The target is PTS sugar transporter subunit IIA from an unclassified Luteococcus.

Target sequence: MSTVQAPVAGTVRALPGVSDPVFAAEMVGSGAAVEPRPEKQQVTSPMDGTLVKVLPHAFIVHDGTAGVLVHIGINTVTLRGEGFDVLVEEKQQVTAGQPVVGWEPQVAVDHEMDTVVLVCQMETAPGAITPEGVDTEVEQGDPLFTTV

Starting binder sequence: KKEKIRMFKALLIPLFGLPIGFDEEIEDEDFDDEDFDELSEIYEKNGKIKNFKEQVLDIYEEFFDEDDEELFEELKKFLKLVLKKLR

Predicted starting complex, target first:
Amino acid sequence: MSTVQAPVAGTVRALPGVSDPVFAAEMVGSGAAVEPRPEKQQVTSPMDGTLVKVLPHAFIVHDGTAGVLVHIGINTVTLRGEGFDVLVEEKQQVTAGQPVVGWEPQVAVDHEMDTVVLVCQMETAPGAITPEGVDTEVEQGDPLFTTV
Amino acid sequence: KKEKIRMFKALLIPLFGLPIGFDEEIEDEDFDDEDFDELSEIYEKNGKIKNFKEQVLDIYEEFFDEDDEELFEELKKFLKLVLKKLR
Repeated sequence: MSTVQAPVAGTVRALPGVSDPVFAAEMVGSGAAVEPRPEKQQVTSPMDGTLVKVLPHAFIVHDGTAGVLVHIGINTVTLRGEGFDVLVEEKQQVTAGQPVVGWEPQVAVDHEMDTVVLVCQMETAPGAITPEGVDTEVEQGDPLFTTV
Repeated sequence: KKEKIRMFKALLIPLFGLPIGFDEEIEDEDFDDEDFDELSEIYEKNGKIKNFKEQVLDIYEEFFDEDDEELFEELKKFLKLVLKKLR
């Protein structure tokens, strides 16, 4: 079991309330969401592990037992990397709190996209994870949930 | 298992911007390496996603048993539907 840390500061939300129905149904996995602050920032790894996939708008870190997806915004794949600056190499080892992607949320906002950051433990059933502190503020690196 | 296939489809759509609904019907159609190469070329050209084929296969290998032929055939059918929509 590992602590999954907030990859951004912001307001914690439960996944069922997010605007994307696949993520809201927890079809990728259970977890949490964070409504981020509006300023330019760095999105960090939520746990120690290997970055098995890195895209401008999303990455997957795997600790050998659990894979965690961090997906930055909704429909942000269509920005084709605009507003994102990848700081790491795919397959690199990372530690929790290490910067992965530089991000300018205003680009997504200008395209009328939801900026919510989704944090899902892959291969978990809907409802498997109860996020810590729904509707409260977290700082980057604060615990969001524990892997199951 | 069926849960892993559904999760994989649900993952690929937002990661790569696939123009397909999660629950769309999949026909029993062949998807070969030339189809995969064509799909990868579309994503490089339009989506700025380099090496799409390799990226999909890498994710598949990380999360699925390489010996599960049924699961891989389901992935191929899904990718054929994506290719048909992009043509």

All structures and effects described here were computed by a prediction model, not measured, and real binding may differ.

## Mutant 1: position 16

Phe16Tyr changed a residue in the binder's first helix that only grazed the target's Leu55 and Val77. Predicted binding moved upward, and this mutant became the baseline. Tyr16 rested against Leu55, suggesting that the added hydroxyl helped seat the ring on this hydrophobic side chain.

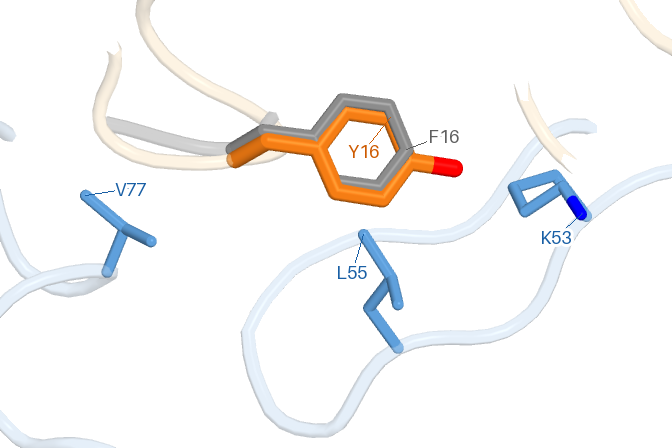
Phe16Tyr near the target's Lys53, Leu55 and Val77, with the old side chain gray, the new one orange and target residues blue. In every panel, a dashed line is a polar contact in that particular model; only those that persist from model to model count as bonds in the text.

## Mutant 2: position 16

Tyr16Gln replaced the ring lying on the target's Leu55 with a flexible amide. Against the baseline, the computed outcome was strongly negative for binding, so Tyr16 stayed. The model could not place the binder reliably. Glutamine probably offered Leu55 too little nonpolar surface.

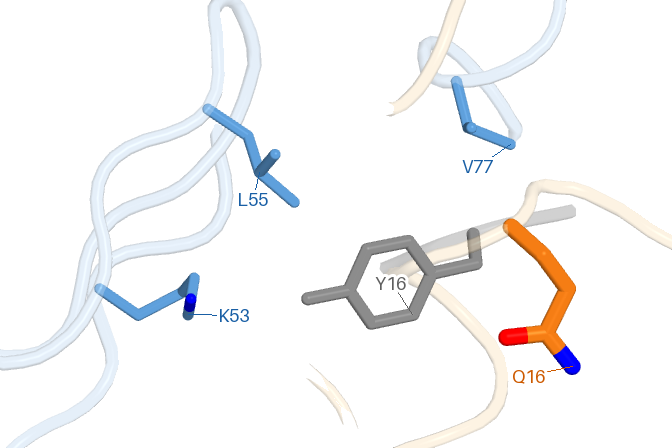
Tyr16Gln, overlaid on the baseline pose, near the target's Lys53, Leu55 and Val77.

## Mutant 3: positions 11, 16, 22 and 46

This mutant combined Leu11Ala, Tyr16Trp, Phe22Ala and Asn46Val. On the target, Leu11 had touched Ile60, Leu69 and Met122, Tyr16 had touched Leu55, and Phe22 had touched Val22 and Met27. Asn46's backbone had hydrogen-bonded to the target's Arg80.

The edits yielded a far looser predicted binder and were dropped. No dependable pose emerged. The alanines may have removed too much hydrophobic surface, though no edit was isolated.

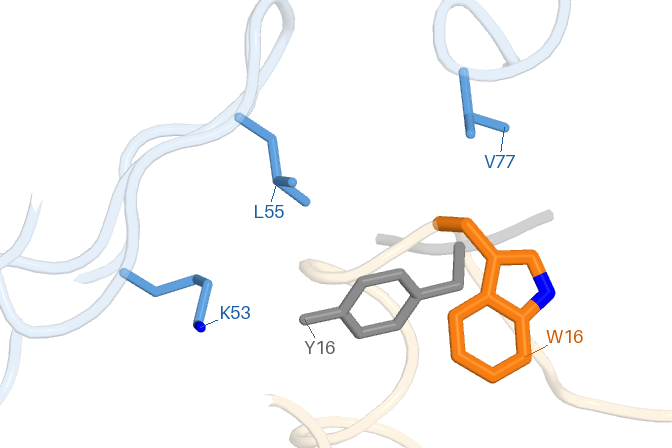
Tyr16Trp, overlaid on the baseline pose, near the target's Lys53, Leu55 and Val77.

## Mutant 4: position 14

Pro14Val altered a first-helix residue that contacted the target's Phe23 and His71 and made a backbone hydrogen bond to His57. The edit favored predicted binding and entered the baseline. Val14 kept the nonpolar contacts, added the target's Val22, and hydrogen-bonded through its backbone to His71 instead. Valine plausibly filled this patch better while restoring the backbone NH that proline lacks.

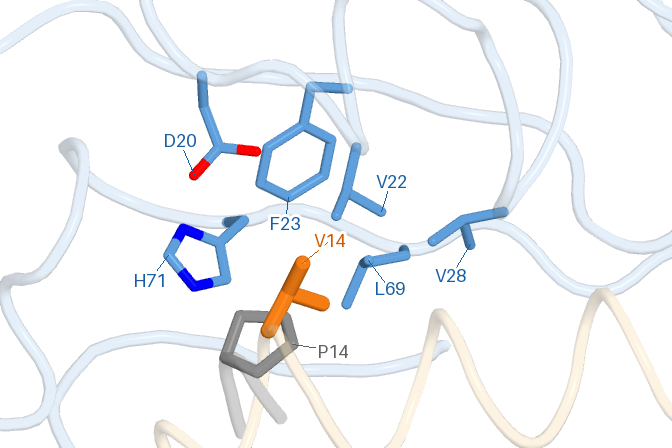
Pro14Val near the target's Val22, Phe23 and His71.

## Mutant 5: position 59

Ile59Leu changed a third-helix residue lying against the target's Lys53. With it in place, the binder was expected to bind better, and it was kept. Leu59 still touched Lys53, while the binder's Ala10 lost the target's Val28 and its Phe63 lost the target's His62. These contacts did not explain the gain, although leucine generally suits helices better than isoleucine.

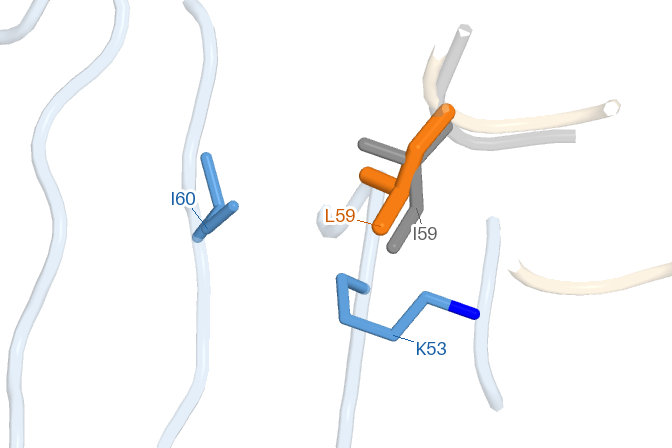
Ile59Leu beside the target's Lys53 and Ile60.

## Mutant 6: positions 7, 11, 22 and 63

The edits were Met7Lys, Leu11Gln, Phe22Leu and Phe63Tyr. Met7, Leu11 and Phe63 had all met the target's Met122, with Met7 also reaching Val28 and Glu123, and Leu11 reaching Ile60. Phe22 had touched the target's Met27.

Predicted binding went sharply downward, and the baseline stood. Lys7 kept Glu123 and hydrogen-bonded to the target's Thr124 backbone, but lost Val28 and Met122. Gln11 retained only Met122, Leu22 kept Met27, and Tyr63 added Glu123. The binder's Val14 traded its packing with the target's His71 for Val28. Polar residues on this hydrophobic patch were a likely, though unisolated, cause.

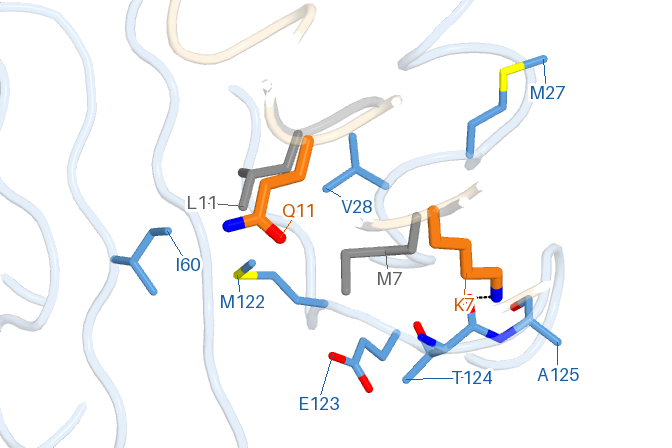
Met7Lys and Leu11Gln near the target's Val28, Ile60, Met122, Glu123 and Thr124.

## Mutant 7: positions 7, 14, 15 and 59

Met7Arg, Val14Met, Leu15Asp and Leu59Glu came together. On the target, Met7 had contacted Val28, Met122 and Glu123; Val14 had contacted Val22, Phe23 and His71; and Leu59 had contacted Lys53. Leu15 had rested on Leu55, with a backbone hydrogen bond to His57.

The computed effect on binding was heavily negative, and nothing was retained. The binder's placement was uncertain. Burying charges where nonpolar side chains had sat was probably costly.

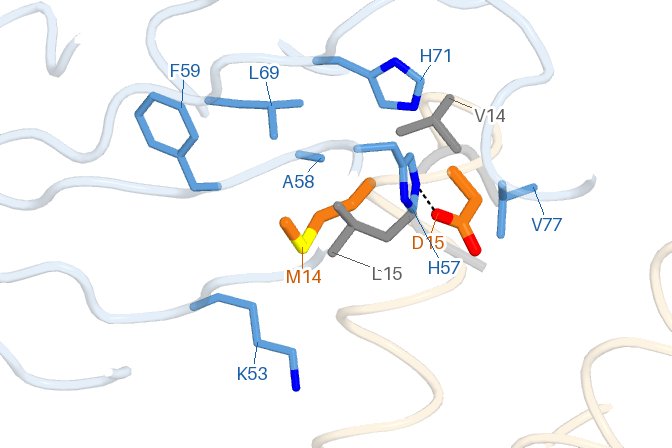
Val14Met and Leu15Asp near the target's Lys53, His57, Leu69 and His71.

## Mutant 8: positions 22, 43 and 47

This mutant carried Phe22Pro in a loop, plus Tyr43Ile and Gly47Ile in the second helix. Phe22 had touched the target's Met27, Tyr43 had made no lasting contact, and Gly47 had brushed the target's Arg80.

The result was a tighter predicted binder, which became the baseline. Pro22 kept Met27, and Ile43 made no consistent contact. Ile47 reached the target's Val77, and the binder's Lys45 gained a backbone hydrogen bond to Arg80. The added hydrophobic contact may have helped, but the edits shared the credit.

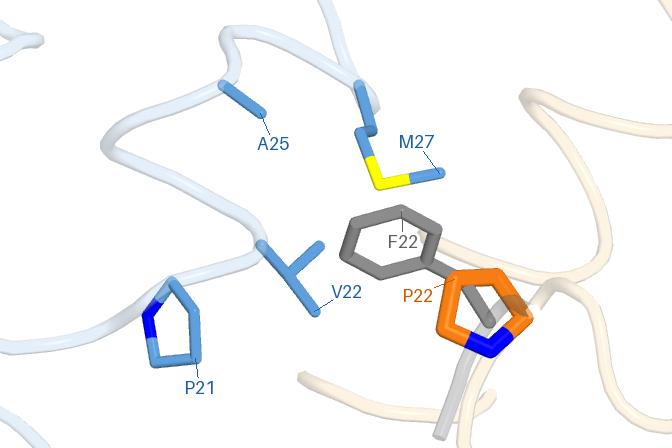
Phe22Pro near the target's Pro21, Val22, Ala25 and Met27.

## Mutant 9: position 60

Tyr60Phe removed a hydroxyl from a third-helix residue with no regular target contact. Its influence on predicted binding was roughly neutral, and it was not adopted. Phe60 did not engage the target either, which likely explained the indifference.

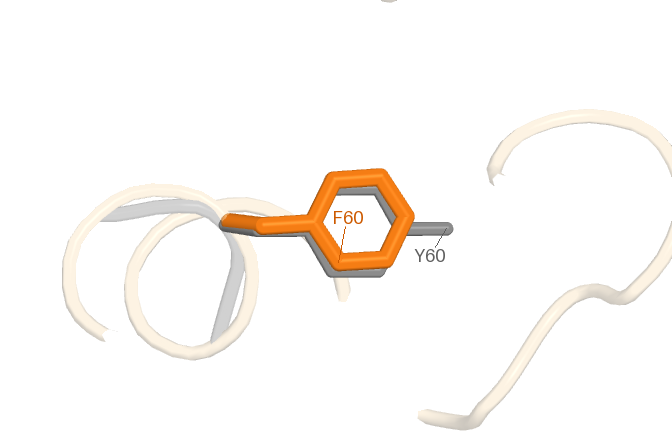
Tyr60Phe, with no target residue close enough to draw.

## Mutant 10: positions 4, 15, 16 and 63

The edits were Lys4Met, Leu15Phe, Tyr16Lys and Phe63Gln. Lys4 had formed a salt bridge with the target's Glu123. Leu15 and Tyr16 had covered the target's Leu55, Leu15's backbone had bonded to His57, and Phe63 had touched Met122.

This binder was expected to bind much worse and was set aside. It had no trustworthy docked position. Disturbing both neighbors on Leu55 may have contributed, though the edits could not be separated.

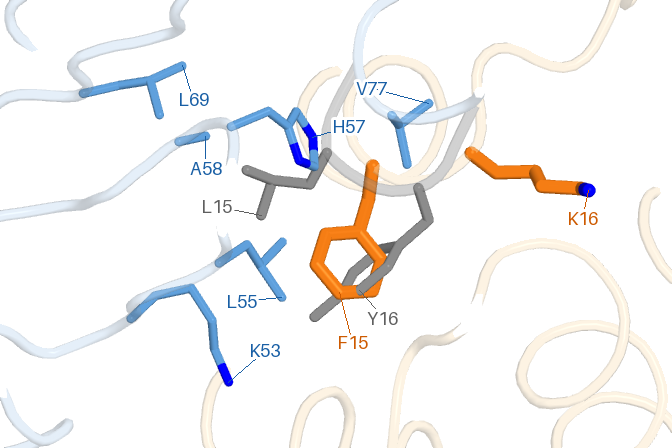
Tyr16Lys and Leu15Phe, overlaid on the baseline pose, near the target's Lys53, Leu55 and His57.

## Mutant 11: position 15

Leu15Lys put a charge on the residue that lay against the target's Leu55 and hydrogen-bonded through its backbone to His57. Predicted binding fell steeply, so Leu15 stayed. The model found no convincing arrangement for the complex. This lone edit suggested that the site needed a fitted nonpolar side chain and could not easily bury a charge.

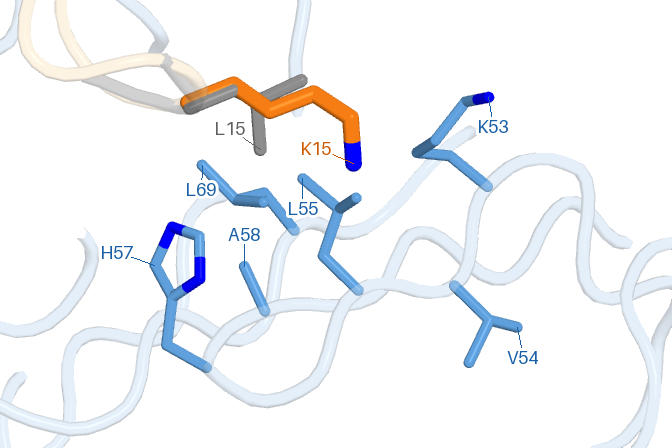
Leu15Lys, overlaid on the baseline pose, near the target's Lys53, Leu55 and His57.

## Mutant 12: positions 14, 15, 45 and 63

This mutant combined Val14Met, Leu15His, Lys45Gln and Phe63His. On the target, Val14 had met Val22, Phe23 and His71, Leu15 had met Leu55 and His57, and Phe63 had met Met122. Lys45's backbone had bonded to Arg80.

Relative to the baseline, the computed outcome was very negative for binding, and the edits were discarded. The pose was unresolved. The polar histidines may have suited the hydrophobic sites poorly, with methionine possibly crowding position 14.

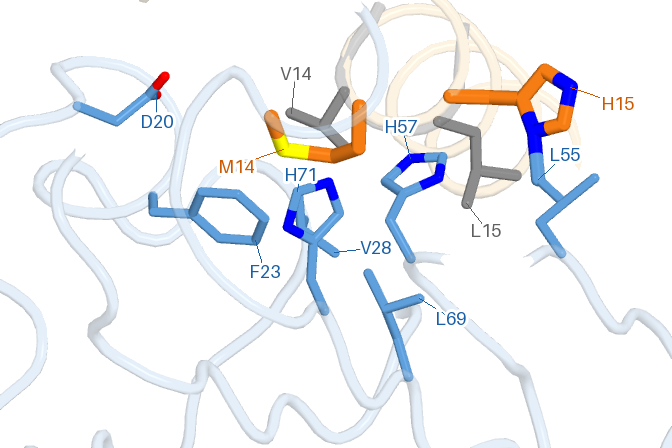
Val14Met and Leu15His near the target's Phe23, Leu55, His57 and His71.

## Mutant 13: positions 16, 27, 32 and 33

Tyr16Leu came with Glu27Phe, Asp32Thr and Asp33Lys. Only Tyr16 had steadily touched the target, at Leu55.

The edits gave a much looser predicted binder and were not kept. Leu16 merely skimmed the target's Leu55 and Val77, while the other new residues formed no stable contacts. The binder's Val14 lost packing with His71, Lys45 lost its bond to Arg80, and Ile47 lost Val77. Leucine may have lacked tyrosine's reach, though the other edits could have unsettled the fold.

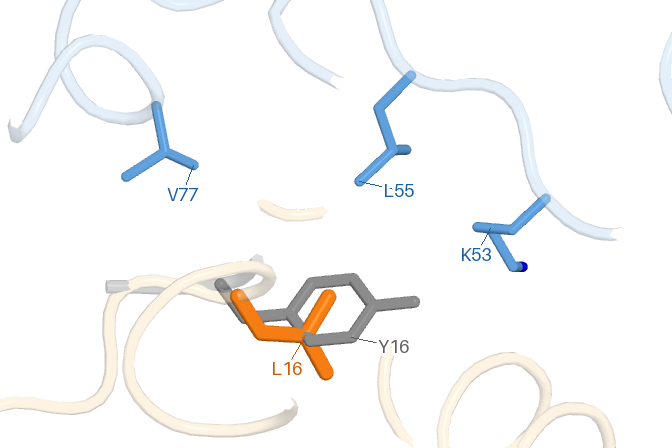
Tyr16Leu near the target's Lys53, Leu55 and Val77.

## Mutant 14: position 48

Lys48Gly removed a loop side chain that leaned on the target's Arg80. It had little influence on predicted binding, and the baseline kept Lys48. Gly48 scarcely reached Arg80, suggesting that the contact between these like-charged side chains had contributed little.

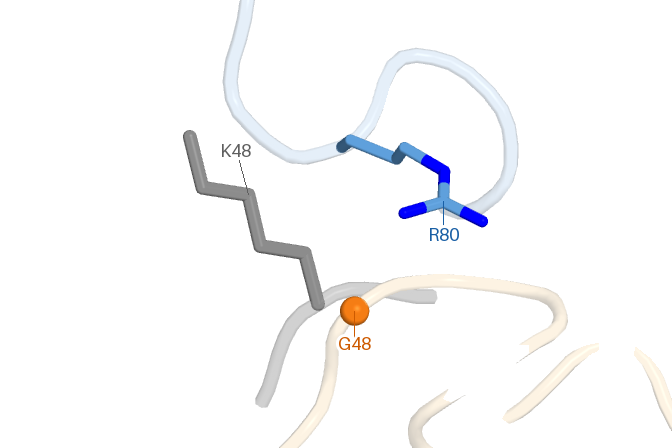
Lys48Gly beside the target's Arg80.

## Mutant 15: positions 16, 22 and 55

The edits were Tyr16Met, Pro22Ala and Gln55Met. Tyr16 and Pro22 had touched the target's Leu55 and Met27, respectively, and the binder's Gln55 had hydrogen-bonded to the target's Lys53.

With these in place, the binder was predicted to bind far worse, and the baseline held. No reliable complex was modelled. Losing the ring, the loop's stiffness or the hydrogen bond could each have mattered.

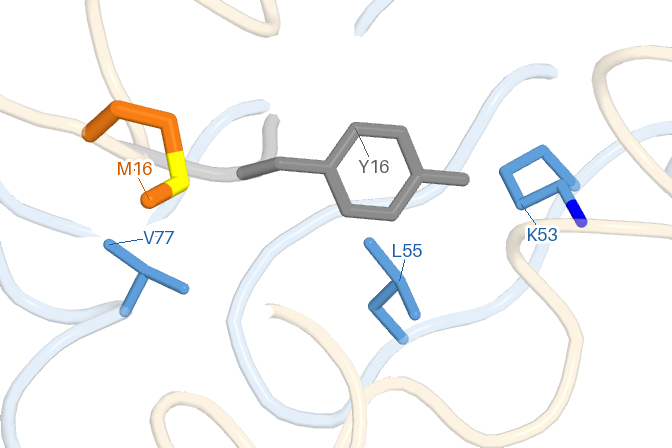
Tyr16Met, overlaid on the baseline pose, near the target's Lys53, Leu55 and Val77.

## Mutant 16: positions 11, 16, 46 and 55

This mutant carried Leu11Tyr, Tyr16Phe, Asn46Arg and Gln55Asn. On the target, Leu11 had contacted Ile60, Leu69 and Met122, and Tyr16 had contacted Leu55. Asn46's backbone had bonded to Arg80, and Gln55 to Lys53.

Predicted binding moved downward, and the edits were dropped. Tyr11 kept Met122, touched Val28 and hydrogen-bonded to the Glu123 backbone, but left Ile60 and Leu69. Phe16 only grazed Leu55 and Val77, while Arg46 and Asn55 preserved their hydrogen bonds. Among other shifts, the binder's Met7 lost the target's Val28 and Met122. Tyr11 may have been too bulky, and Phe16 undid the gain of mutant 1.

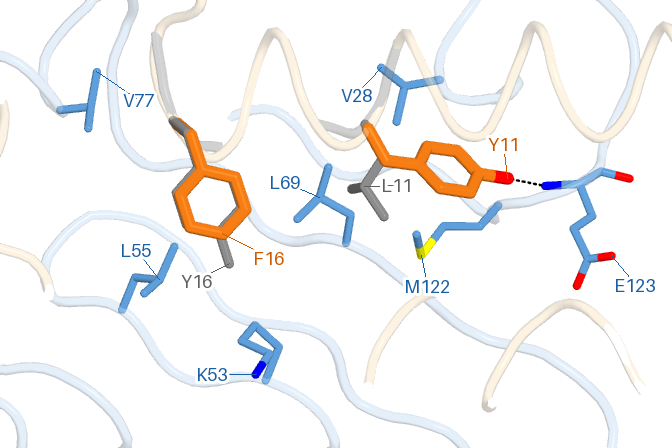
Leu11Tyr and Tyr16Phe near the target's Val28, Leu55, Leu69, Met122 and Glu123.

## Mutant 17: positions 4, 20, 26 and 71

Lys4Val came with Ile20Val, Ile26Val and Leu71Glu. Lys4 had touched the target's Glu123 and formed a salt bridge with it; the others had no persistent target contact.

The computed outcome was positive for binding, making this the baseline. Val4 hardly reached Glu123, and the other new residues still did not engage the target. The binder's Phe63 gained contact with Glu123 as Met7 lost it. The contacts did not explain the improvement, but the salt bridge appeared dispensable.

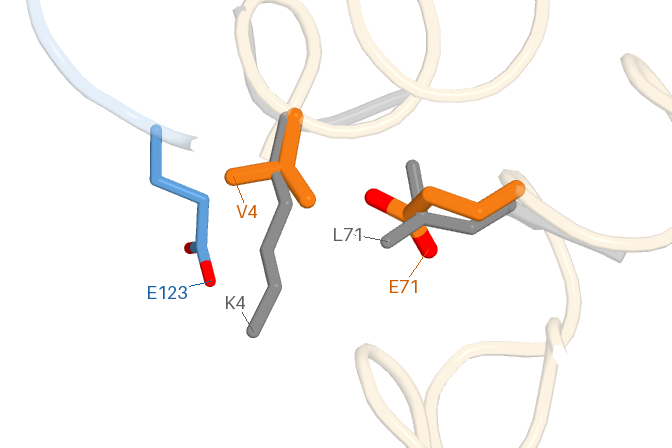
Lys4Val and Leu71Glu, with the target's Glu123.

## The resulting design

Mutant 17 was the best overall, carrying the edits of mutants 1, 4, 5 and 8 as well as its own. Its interface was confidently modelled, and its predicted binding was far better than the starting binder's.

Final binder sequence: KKEVIRMFKALLIVLYGLPVGPDEEVEDEDFDDEDFDELSEIIEKNIKIKNFKEQVLDLYEEFFDEDDEEEFEELKKFLKLVLKKLR

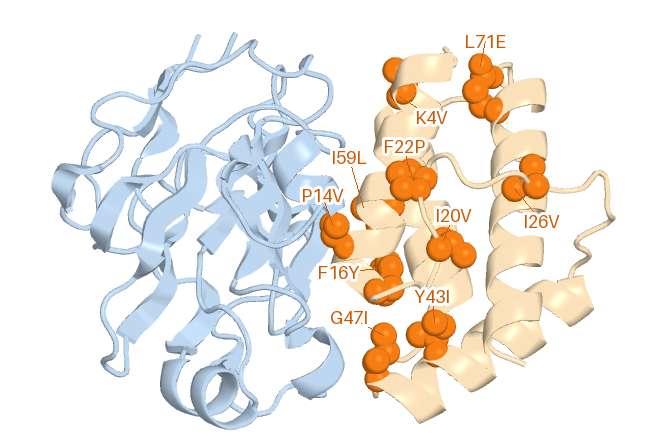
The final complex, with the target pale blue, the binder pale orange and side chains differing from the start as orange spheres.

## What the target wants

The predictions favored a largely nonpolar first helix. They preferred compact valine at binder position 14 against the target's Val22, Phe23 and His71, with leucine at 15 and tyrosine at 16 over the target's Leu55. The binder's Met7, Leu11 and Phe63 covered the hydrophobic patch around the target's Met122, though their importance rested on combined edits.

Around that core, the favored design set Leu59 and a hydrogen-bonding Gln55 against the target's Lys53, Pro22 against its Met27, and Ile47 against its Val77. Backbone hydrogen bonds reached the target's His57, His71 and Arg80, and the binder's Asp58 and Glu62 formed salt bridges with its Lys91. The Lys4 and Lys48 side chains and the Tyr60 hydroxyl seemed expendable.

The predictions most clearly disfavored lysine at binder position 15 and glutamine at 16. Combined edits also argued against polar or charged residues at 7, 11 and 63, and every mutant that replaced Leu15 or Tyr16 was predicted to bind worse.